# Mutating a minibinder against a Lysobacter thioredoxin

The starting design, an 83-residue minibinder, rested with the face of its β-sheet against a putative thioredoxin from Lysobacter. All structures and binding outcomes here were predicted by a model, and none was measured.

Target sequence: MNDGSHPRFFWQFPMRPIREKGLAEALPDDGRLRILFLWGKDCPNCDIAKGQILLTPERFVWPDVDWMHDNVYEDPGMGTHFGLHGIPAFFVFRGAKKLGRISQWPGTDAFVAAIEKLRAAPAPLDSLQELQG

Starting binder sequence: DDLRAFDIAAPFRDDDRRYYLRIDGHRVDLSDPAGYAVFRHDGYTFYFWLDDDGKWKGFAFPEDDPNRAFYLFFENAEIRRLR

In silico complex, binder last:
Amino acid sequence: MNDGSHPRFFWQFPMRPIREKGLAEALPDDGRLRILFLWGKDCPNCDIAKGQILLTPERFVWPDVDWMHDNVYEDPGMGTHFGLHGIPAFFVFRGAKKLGRISQWPGTDAFVAAIEKLRAAPAPLDSLQELQG
Amino acid sequence: DDLRAFDIAAPFRDDDRRYYLRIDGHRVDLSDPAGYAVFRHDGYTFYFWLDDDGKWKGFAFPEDDPNRAFYLFFENAEIRRLR
């Protein structure tokens, strides 16, 4: 499978591949957080995100968080599902509930801080998390 | 708002089928084109790889401020700041 312009990323940092058609089944109500990484080929900010993750991969692994991904150029229904205006995008779920969205890549420290905040938060209703660049 | 202009020459392929490029006169060896290469220079981290179309790609960031990353374009030696 083509993983975009950084061909070894998913080999070195595995994420569960999903398509829009399987999204609901990928979000069981088991208390875990799930991060959905939406990316595509020829995406400079996607490449920066992938490269910075591979520089310090341990900072992006949590015992209560699962990573998923989708190439939205190969699965346009996913982009339509979320009304995407650009990539990369990261959606964070607990079960089927969307807890937040990180648009663009804000750098390692800011991304990790955003996920840590969502991990620690009481079950926020319908709140949307955004990183500031 | 460019942090720094770097004198970057396009990648070369030597007799040994290895790739390298120059950054401010320093030779950076890209000898594993299937993986990625990291070069730290003048307070910046440079990250390079060969994409699935066979083109060299890269980005750089200041080591003390990684969210100020900028993409490197080798075709015309352009450097673009990313948002």

Binder residues V38, Y47, F59 and F61 covered the target's helical surface around I48, G51, Q52 and L55, flanked by binder Y36 on target L54. Binder Y47 and W49 hydrogen-bonded to the target's N-terminal loop at H6 and S5. At the edges, binder D53 formed a salt bridge with target K41, and binder Y71 lay against target P44 and D47. All mutations below are in the binder.

## Trial 1: G to E at position 35, F to Y at position 59

This variant ranked far lower than the starting design, and the model could not place it reliably. Binder G35 had only grazed target R8, while F59 had covered target I48, G51 and Q52. The added hydroxyl may have crowded that snug site, or the loop may have needed glycine's flexibility.

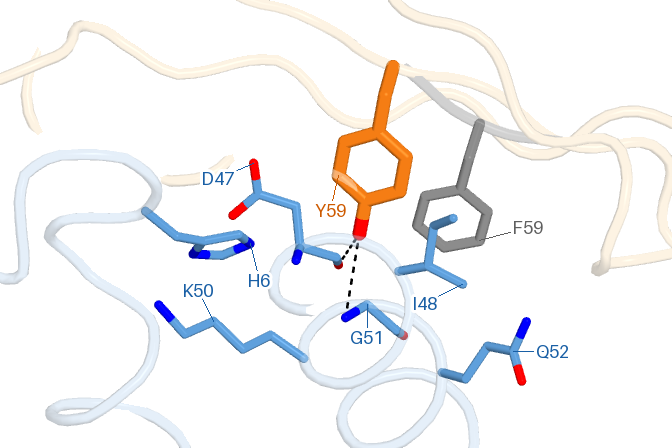
F to Y at position 59 near target I48, G51 and Q52, with the old side chain gray, the new one orange and target residues blue, as in all close-ups. Dashes in these pictures mark polar contacts in a single prediction; the text counts only contacts that most of the models share.

## Trial 2: Y to F at position 47, L to V at position 50, F to H at position 59

The model judged this combination less likely to bind. Binder F47 lost contact with target H6, and V50, like the leucine, only brushed target P7. Binder H59 hydrogen-bonded to the target's D47 backbone and kept I48, but left G51 and Q52. A smaller, polar ring probably covered this surface less well.

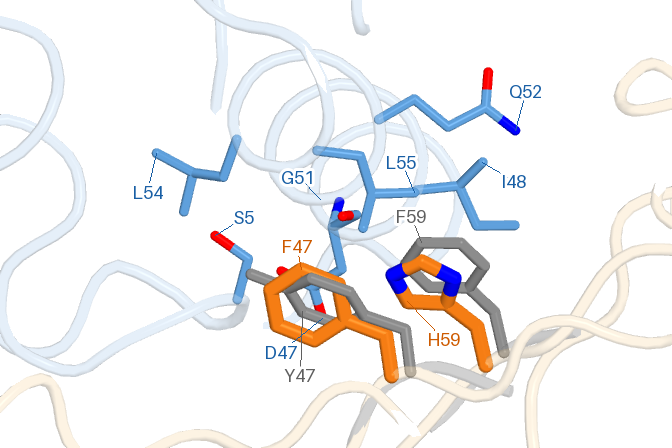
Y to F at position 47 and F to H at position 59, near target I48, G51 and L55.

## Trial 3: D to E at position 52, A to G at position 69

A weaker binder was predicted. The longer binder E52 gained a salt bridge to target K41, but no longer hydrogen-bonded to target N2. Binder G69 lacked the methyl group that had touched target I48. Lost packing or a looser loop may have outweighed the new charge pair.

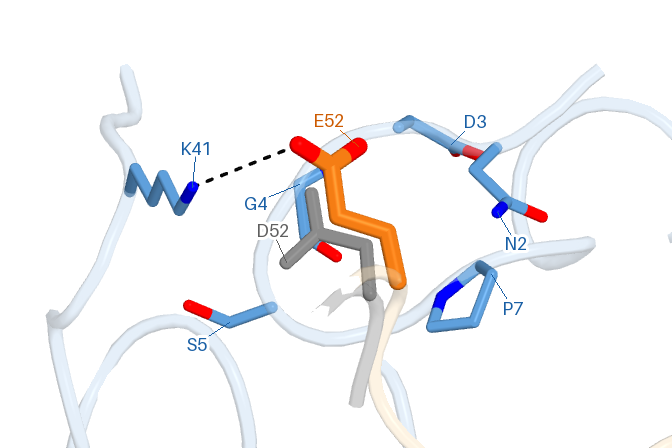
D to E at position 52, near target N2, G4 and K41.

## Trial 4: N to D at position 67

This mutation was predicted to be advantageous and became the running best. Binder N67, in a loop, had scarcely reached target P106 and G107. The aspartate settled in and hydrogen-bonded to the backbone of target T108, D109 and A110, while binder P66 gained packing beside it.

Those target residues begin a helix, where backbone NH groups lack their usual partners. A carboxylate can accept their hydrogen bonds and complement the positive end of the helix dipole. This capping probably outweighed repulsion from the side chain of target D109.

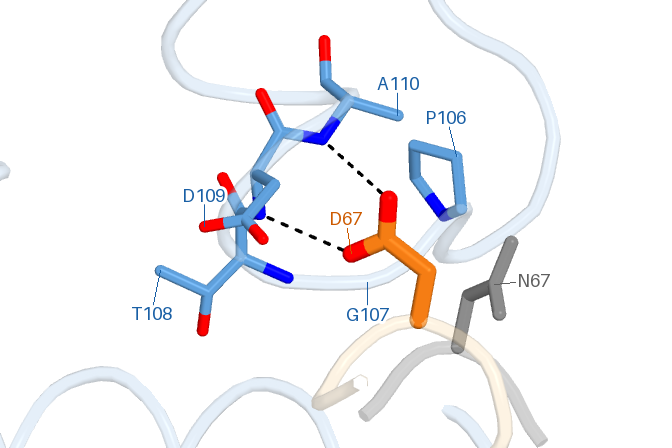
N to D at position 67, beside target G107, T108, D109 and A110.

## Trial 5: Y to F at position 47, D to E at position 52, F to M at position 59

Together these ranked lower than the running best. Binder F47 traded target H6 and G51 for L54, and E52 again paired with target K41. Binder M59 touched target D47 and I48 but not G51 or Q52. Glycine leaves a flat patch on a helix, which plausibly suits a ring better than a flexible chain.

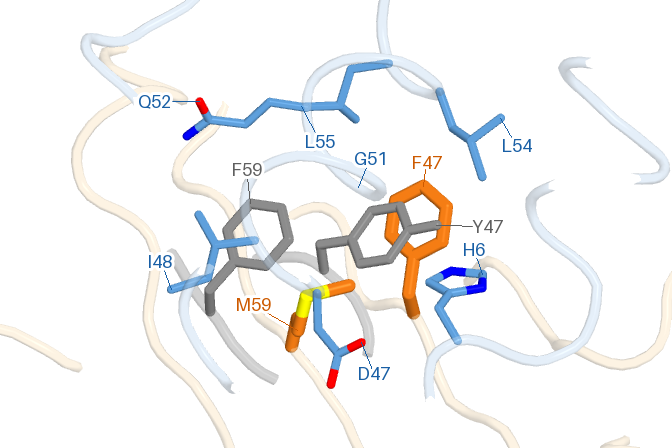
Y to F at position 47 and F to M at position 59, near target I48, G51 and L55.

## Trial 6: L to F at position 50, K to M at position 57, F to W at position 70

These mutations were predicted to be severely damaging, and no dependable pose emerged. The original residues had made only glancing contact with target P7, D42 and I48, respectively, so lost contacts explain little. The larger rings may have disturbed the binder's own packing.

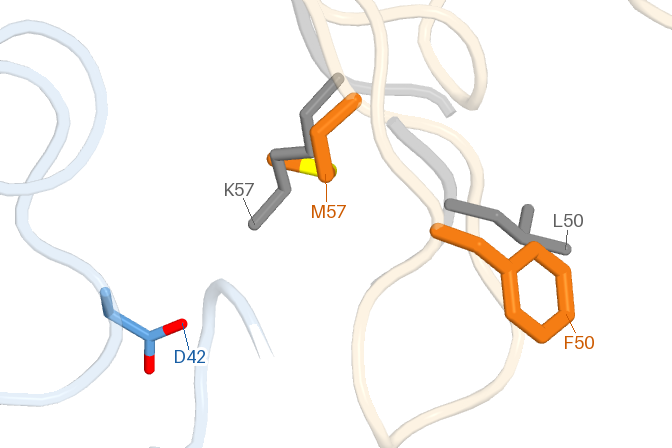
K to M at position 57 and L to F at position 50, with target D42.

## Trial 7: F to Q at position 61

Glutamine made the design less likely to bind, by the model. Binder F61, on a strand, had packed against target Q52 and L55, whereas Q61 only hydrogen-bonded to Q52. Binder P66 and D67 also lost some packing at the helix start. An exposed hydrogen bond, competing with water, was apparently a poor exchange for nonpolar cover.

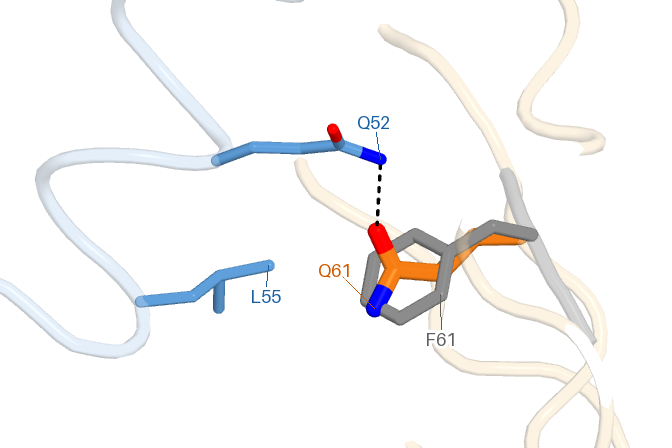
F to Q at position 61, beside target Q52 and L55.

## Trial 8: L to I at position 30, F to L at position 59, D to E at position 67

This design was expected to be a much weaker binder. Position 30 stayed clear of the target. Binder L59 retained only target I48, and the longer E67 held the backbone of target T108 and D109 but missed A110. Both the central packing and the cap looked poorer, though their effects could not be separated.

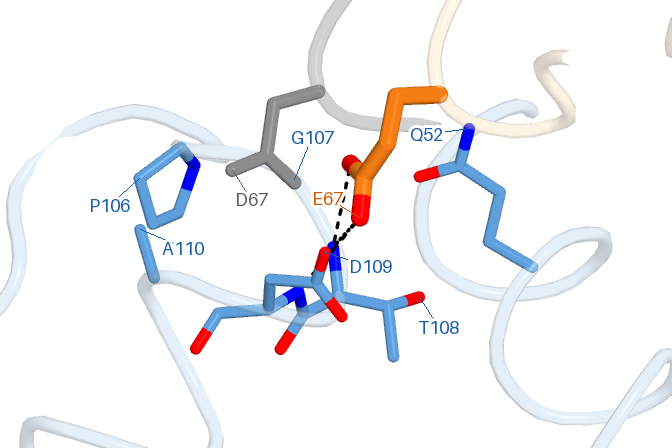
D to E at position 67, near target Q52, T108, D109 and A110.

## Trial 9: F to R at position 12, A to L at position 34, D to N at position 67

The variant ranked lower. Position 12 had no lasting target contact in either form, and binder L34 preserved alanine's backbone hydrogen bond to target Q12. Binder N67 touched target P106 but no longer capped the helix, the likeliest cause given trial 4.

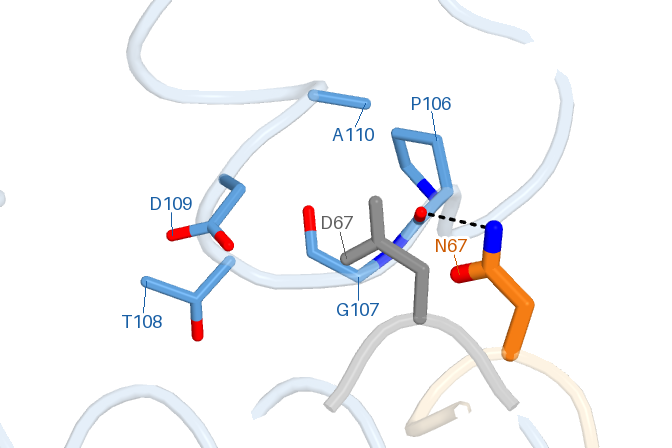
D to N at position 67, beside target P106 through A110.

## Trial 10: Y to F at position 47, D to R at position 53

The pair was predicted to be tolerated, leaving the running best in place. Binder F47 gave up target H6 but added packing on L54. Reversing the charge at position 53 replaced the salt bridge to target K41 with a close approach of positive charges. Either these changes mattered little or they offset each other.

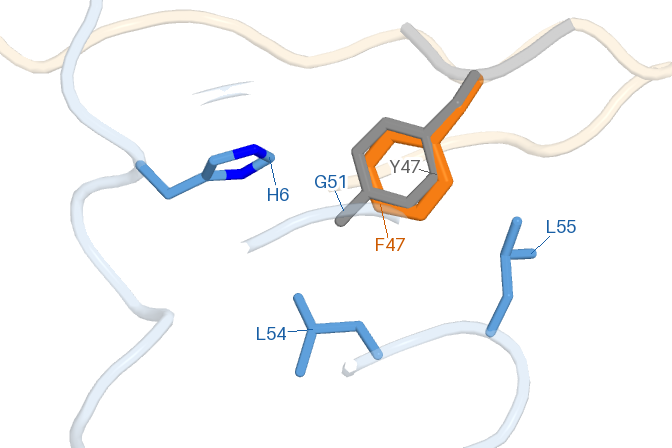
Y to F at position 47, near target H6, G51, L54 and L55.

## Trial 11: A to L at position 34, F to Q at position 61

Predicted binding weakened. Binder L34 lost the backbone bond to target Q12 and merely skimmed R8. Binder Q61 again exchanged packing on target Q52 and L55 for a hydrogen bond, a change that had been enough to lower the ranking in trial 7.

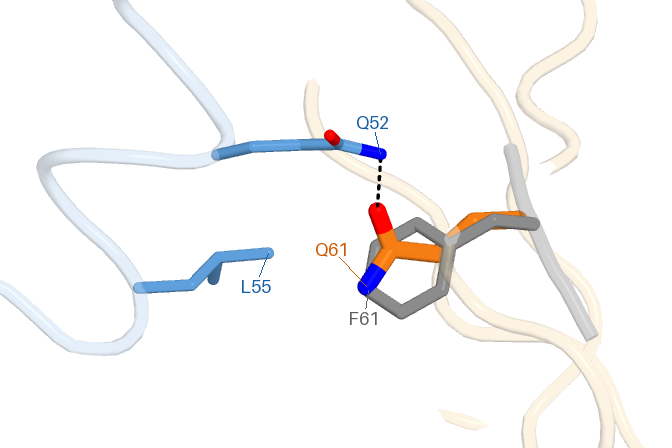
F to Q at position 61, with target Q52 and L55.

## Trial 12: A to L at position 34, D to R at position 53

This pairing ranked higher, and both mutations were carried forward. Binder L34 kept the backbone bond to target Q12, and nearby binder D32 gained a salt bridge to target R8. Binder R53 now paired with target D42 in place of K41. With opposite charges adjacent, this target loop can offer a partner to either an acid or a base. Neither mutation was tried alone, so the credit belongs to the pair.

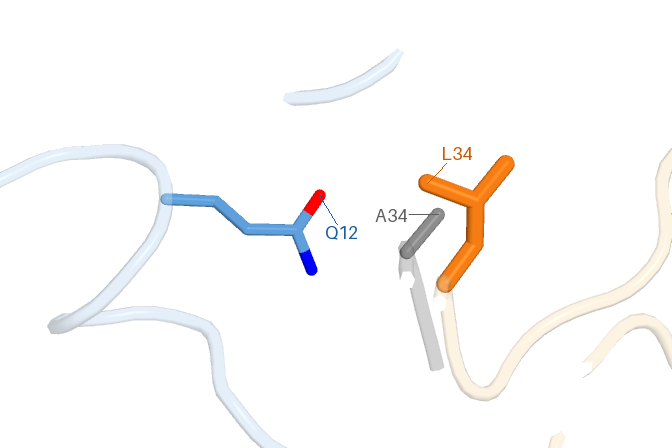
A to L at position 34, beside target Q12.

## Trial 13: Y to V at position 36, D to N at position 67

These changes were predicted to be damaging. Binder V36 lost tyrosine's packing on target L54 and only grazed H6, while its loop lost the bond to target Q12 and the salt bridge to R8. Binder N67 again let go of the helix start. Either edge could account for the decline.

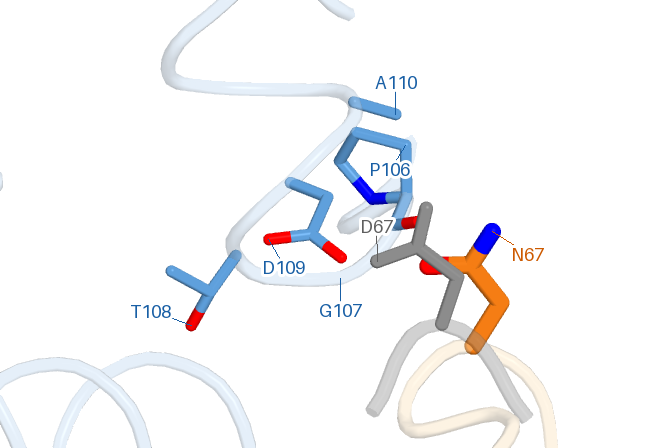
D to N at position 67, near target P106, G107 and T108.

## Trial 14: P to E at position 33, Y to P at position 71, E to R at position 78

The model rated this variant more likely to bind, making it the running best. Binder E33 kept proline's backbone bond to target R8, and binder D32 swapped its salt bridge with R8 for a backbone bond. Binder P71 retained target P44 but lost tyrosine's packing on D47 and I48 and its hydrogen bond to D47. Position 78 remained off the interface. The contacts do not explain the gain, though proline may have stiffened its loop.

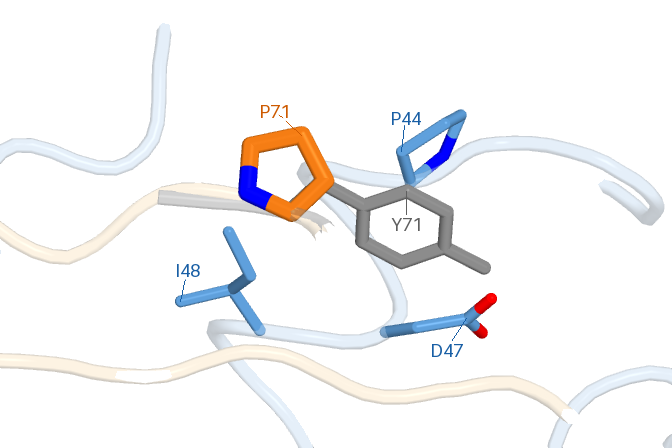
Y to P at position 71, near target P44, D47 and I48.

## Trial 15: Y to F at position 47

The ranking was essentially unchanged, and tyrosine was retained. Binder F47 lost the hydrogen bond to target H6 but still packed on H6, G51 and L55, and added L54. Tested alone, the hydroxyl appeared dispensable, which points toward the accompanying mutations in trials 2 and 5.

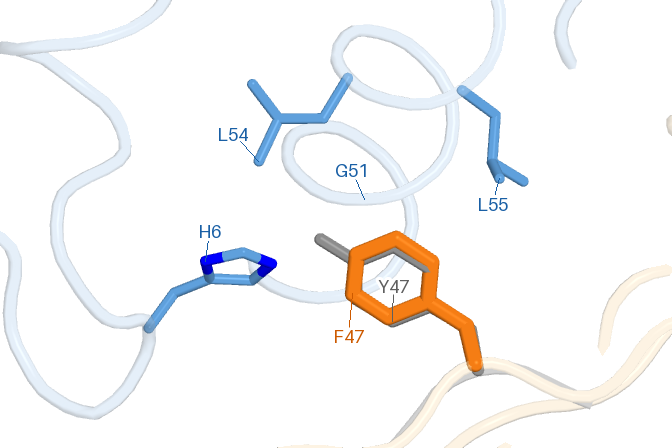
Y to F at position 47, among target H6, G51, L54 and L55.

## Trial 16: W to H at position 49, D to H at position 52, F to R at position 59

This variant was far less likely to bind, by the model, which found no convincing placement. Binder W49 had bonded to the target's S5 backbone and packed on H6 and D47, while binder D52 had paired with target K41. Shrinking that ring, removing the acid and putting a charge against target I48 and G51 could each have contributed.

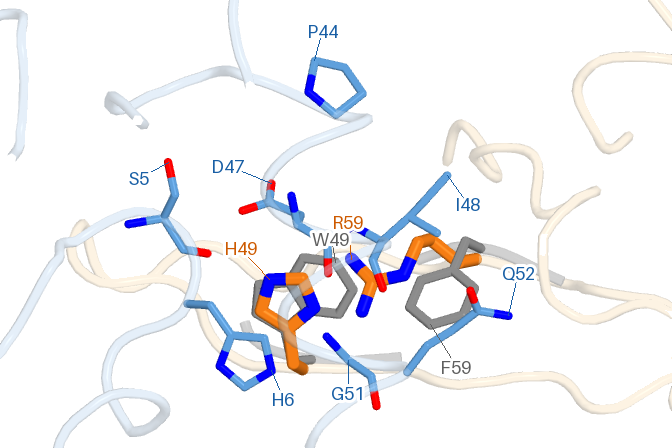
F to R at position 59 and W to H at position 49, laid onto the earlier design's pose near target S5, H6, I48 and G51.

## Trial 17: Y to F at position 47, F to Q at position 61, P to S at position 66

The result was expected to be a weaker binder. Binder F47 packed as in trial 15, while Q61 left target L55 to bond with Q52. Binder S66 replaced proline's packing on target D109 with a hydrogen bond, and binder D67 lost its hold on target A110. The new polar contacts apparently did not repay the lost packing.

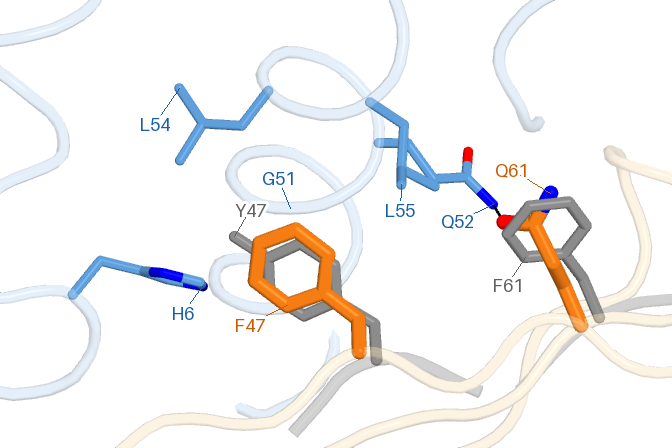
Y to F at position 47 and F to Q at position 61, near target H6, Q52, L54 and L55.

## Trial 18: Y to V at position 36, F to Q at position 61

This pair ranked far lower. Binder V36 fell away from target L54, and Q61 gave up target L55 for a bond to Q52. Although binder F59 picked up contact with L55, removing aromatic cover from both neighbouring leucines probably compounded the damage.

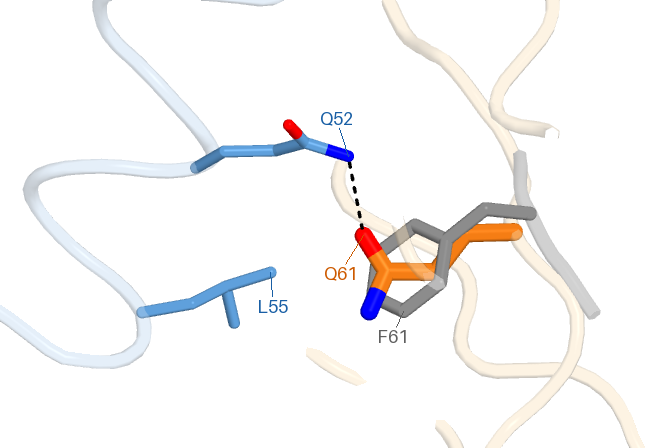
F to Q at position 61, next to target Q52 and L55.

## The overall best design

The design from trial 14 ranked far higher than the start and had a confidently predicted interface. It carried E33, L34, R53, D67, P71 and R78.

Final binder sequence: DDLRAFDIAAPFRDDDRRYYLRIDGHRVDLSDELGYAVFRHDGYTFYFWLDDRGKWKGFAFPEDDPDRAFPLFFENARIRRLR

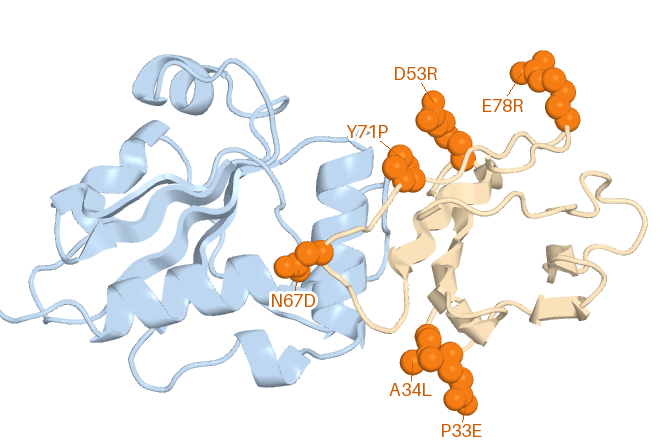
The final complex, with the target pale blue, the binder pale orange and side chains that differ from the start as orange spheres.

## What this target wants from a binder

The predictions favor aromatic cover over the target's helical patch: binder F59 on target I48, G51 and Q52, binder F61 on target L55, and binder Y36 on target L54. Position 47 needs no hydroxyl, accepting either Y or F. Binder W49 links this patch to the target's N-terminal loop. Only positions 47 and 61 among these were changed alone, so the other preferences are less certain.

At the rim, the clearest preference is for aspartate at binder position 67, capping the target helix at T108 to A110. Binder positions 32 to 34 hold target R8 and Q12 through backbone bonds, while binder D52 and R53 complement target K41 and D42. Position 71 can do without its aromatic ring.

The predictions argue against trading central packing for polar contacts, replacing the capping aspartate, or enlarging several barely contacting residues at once.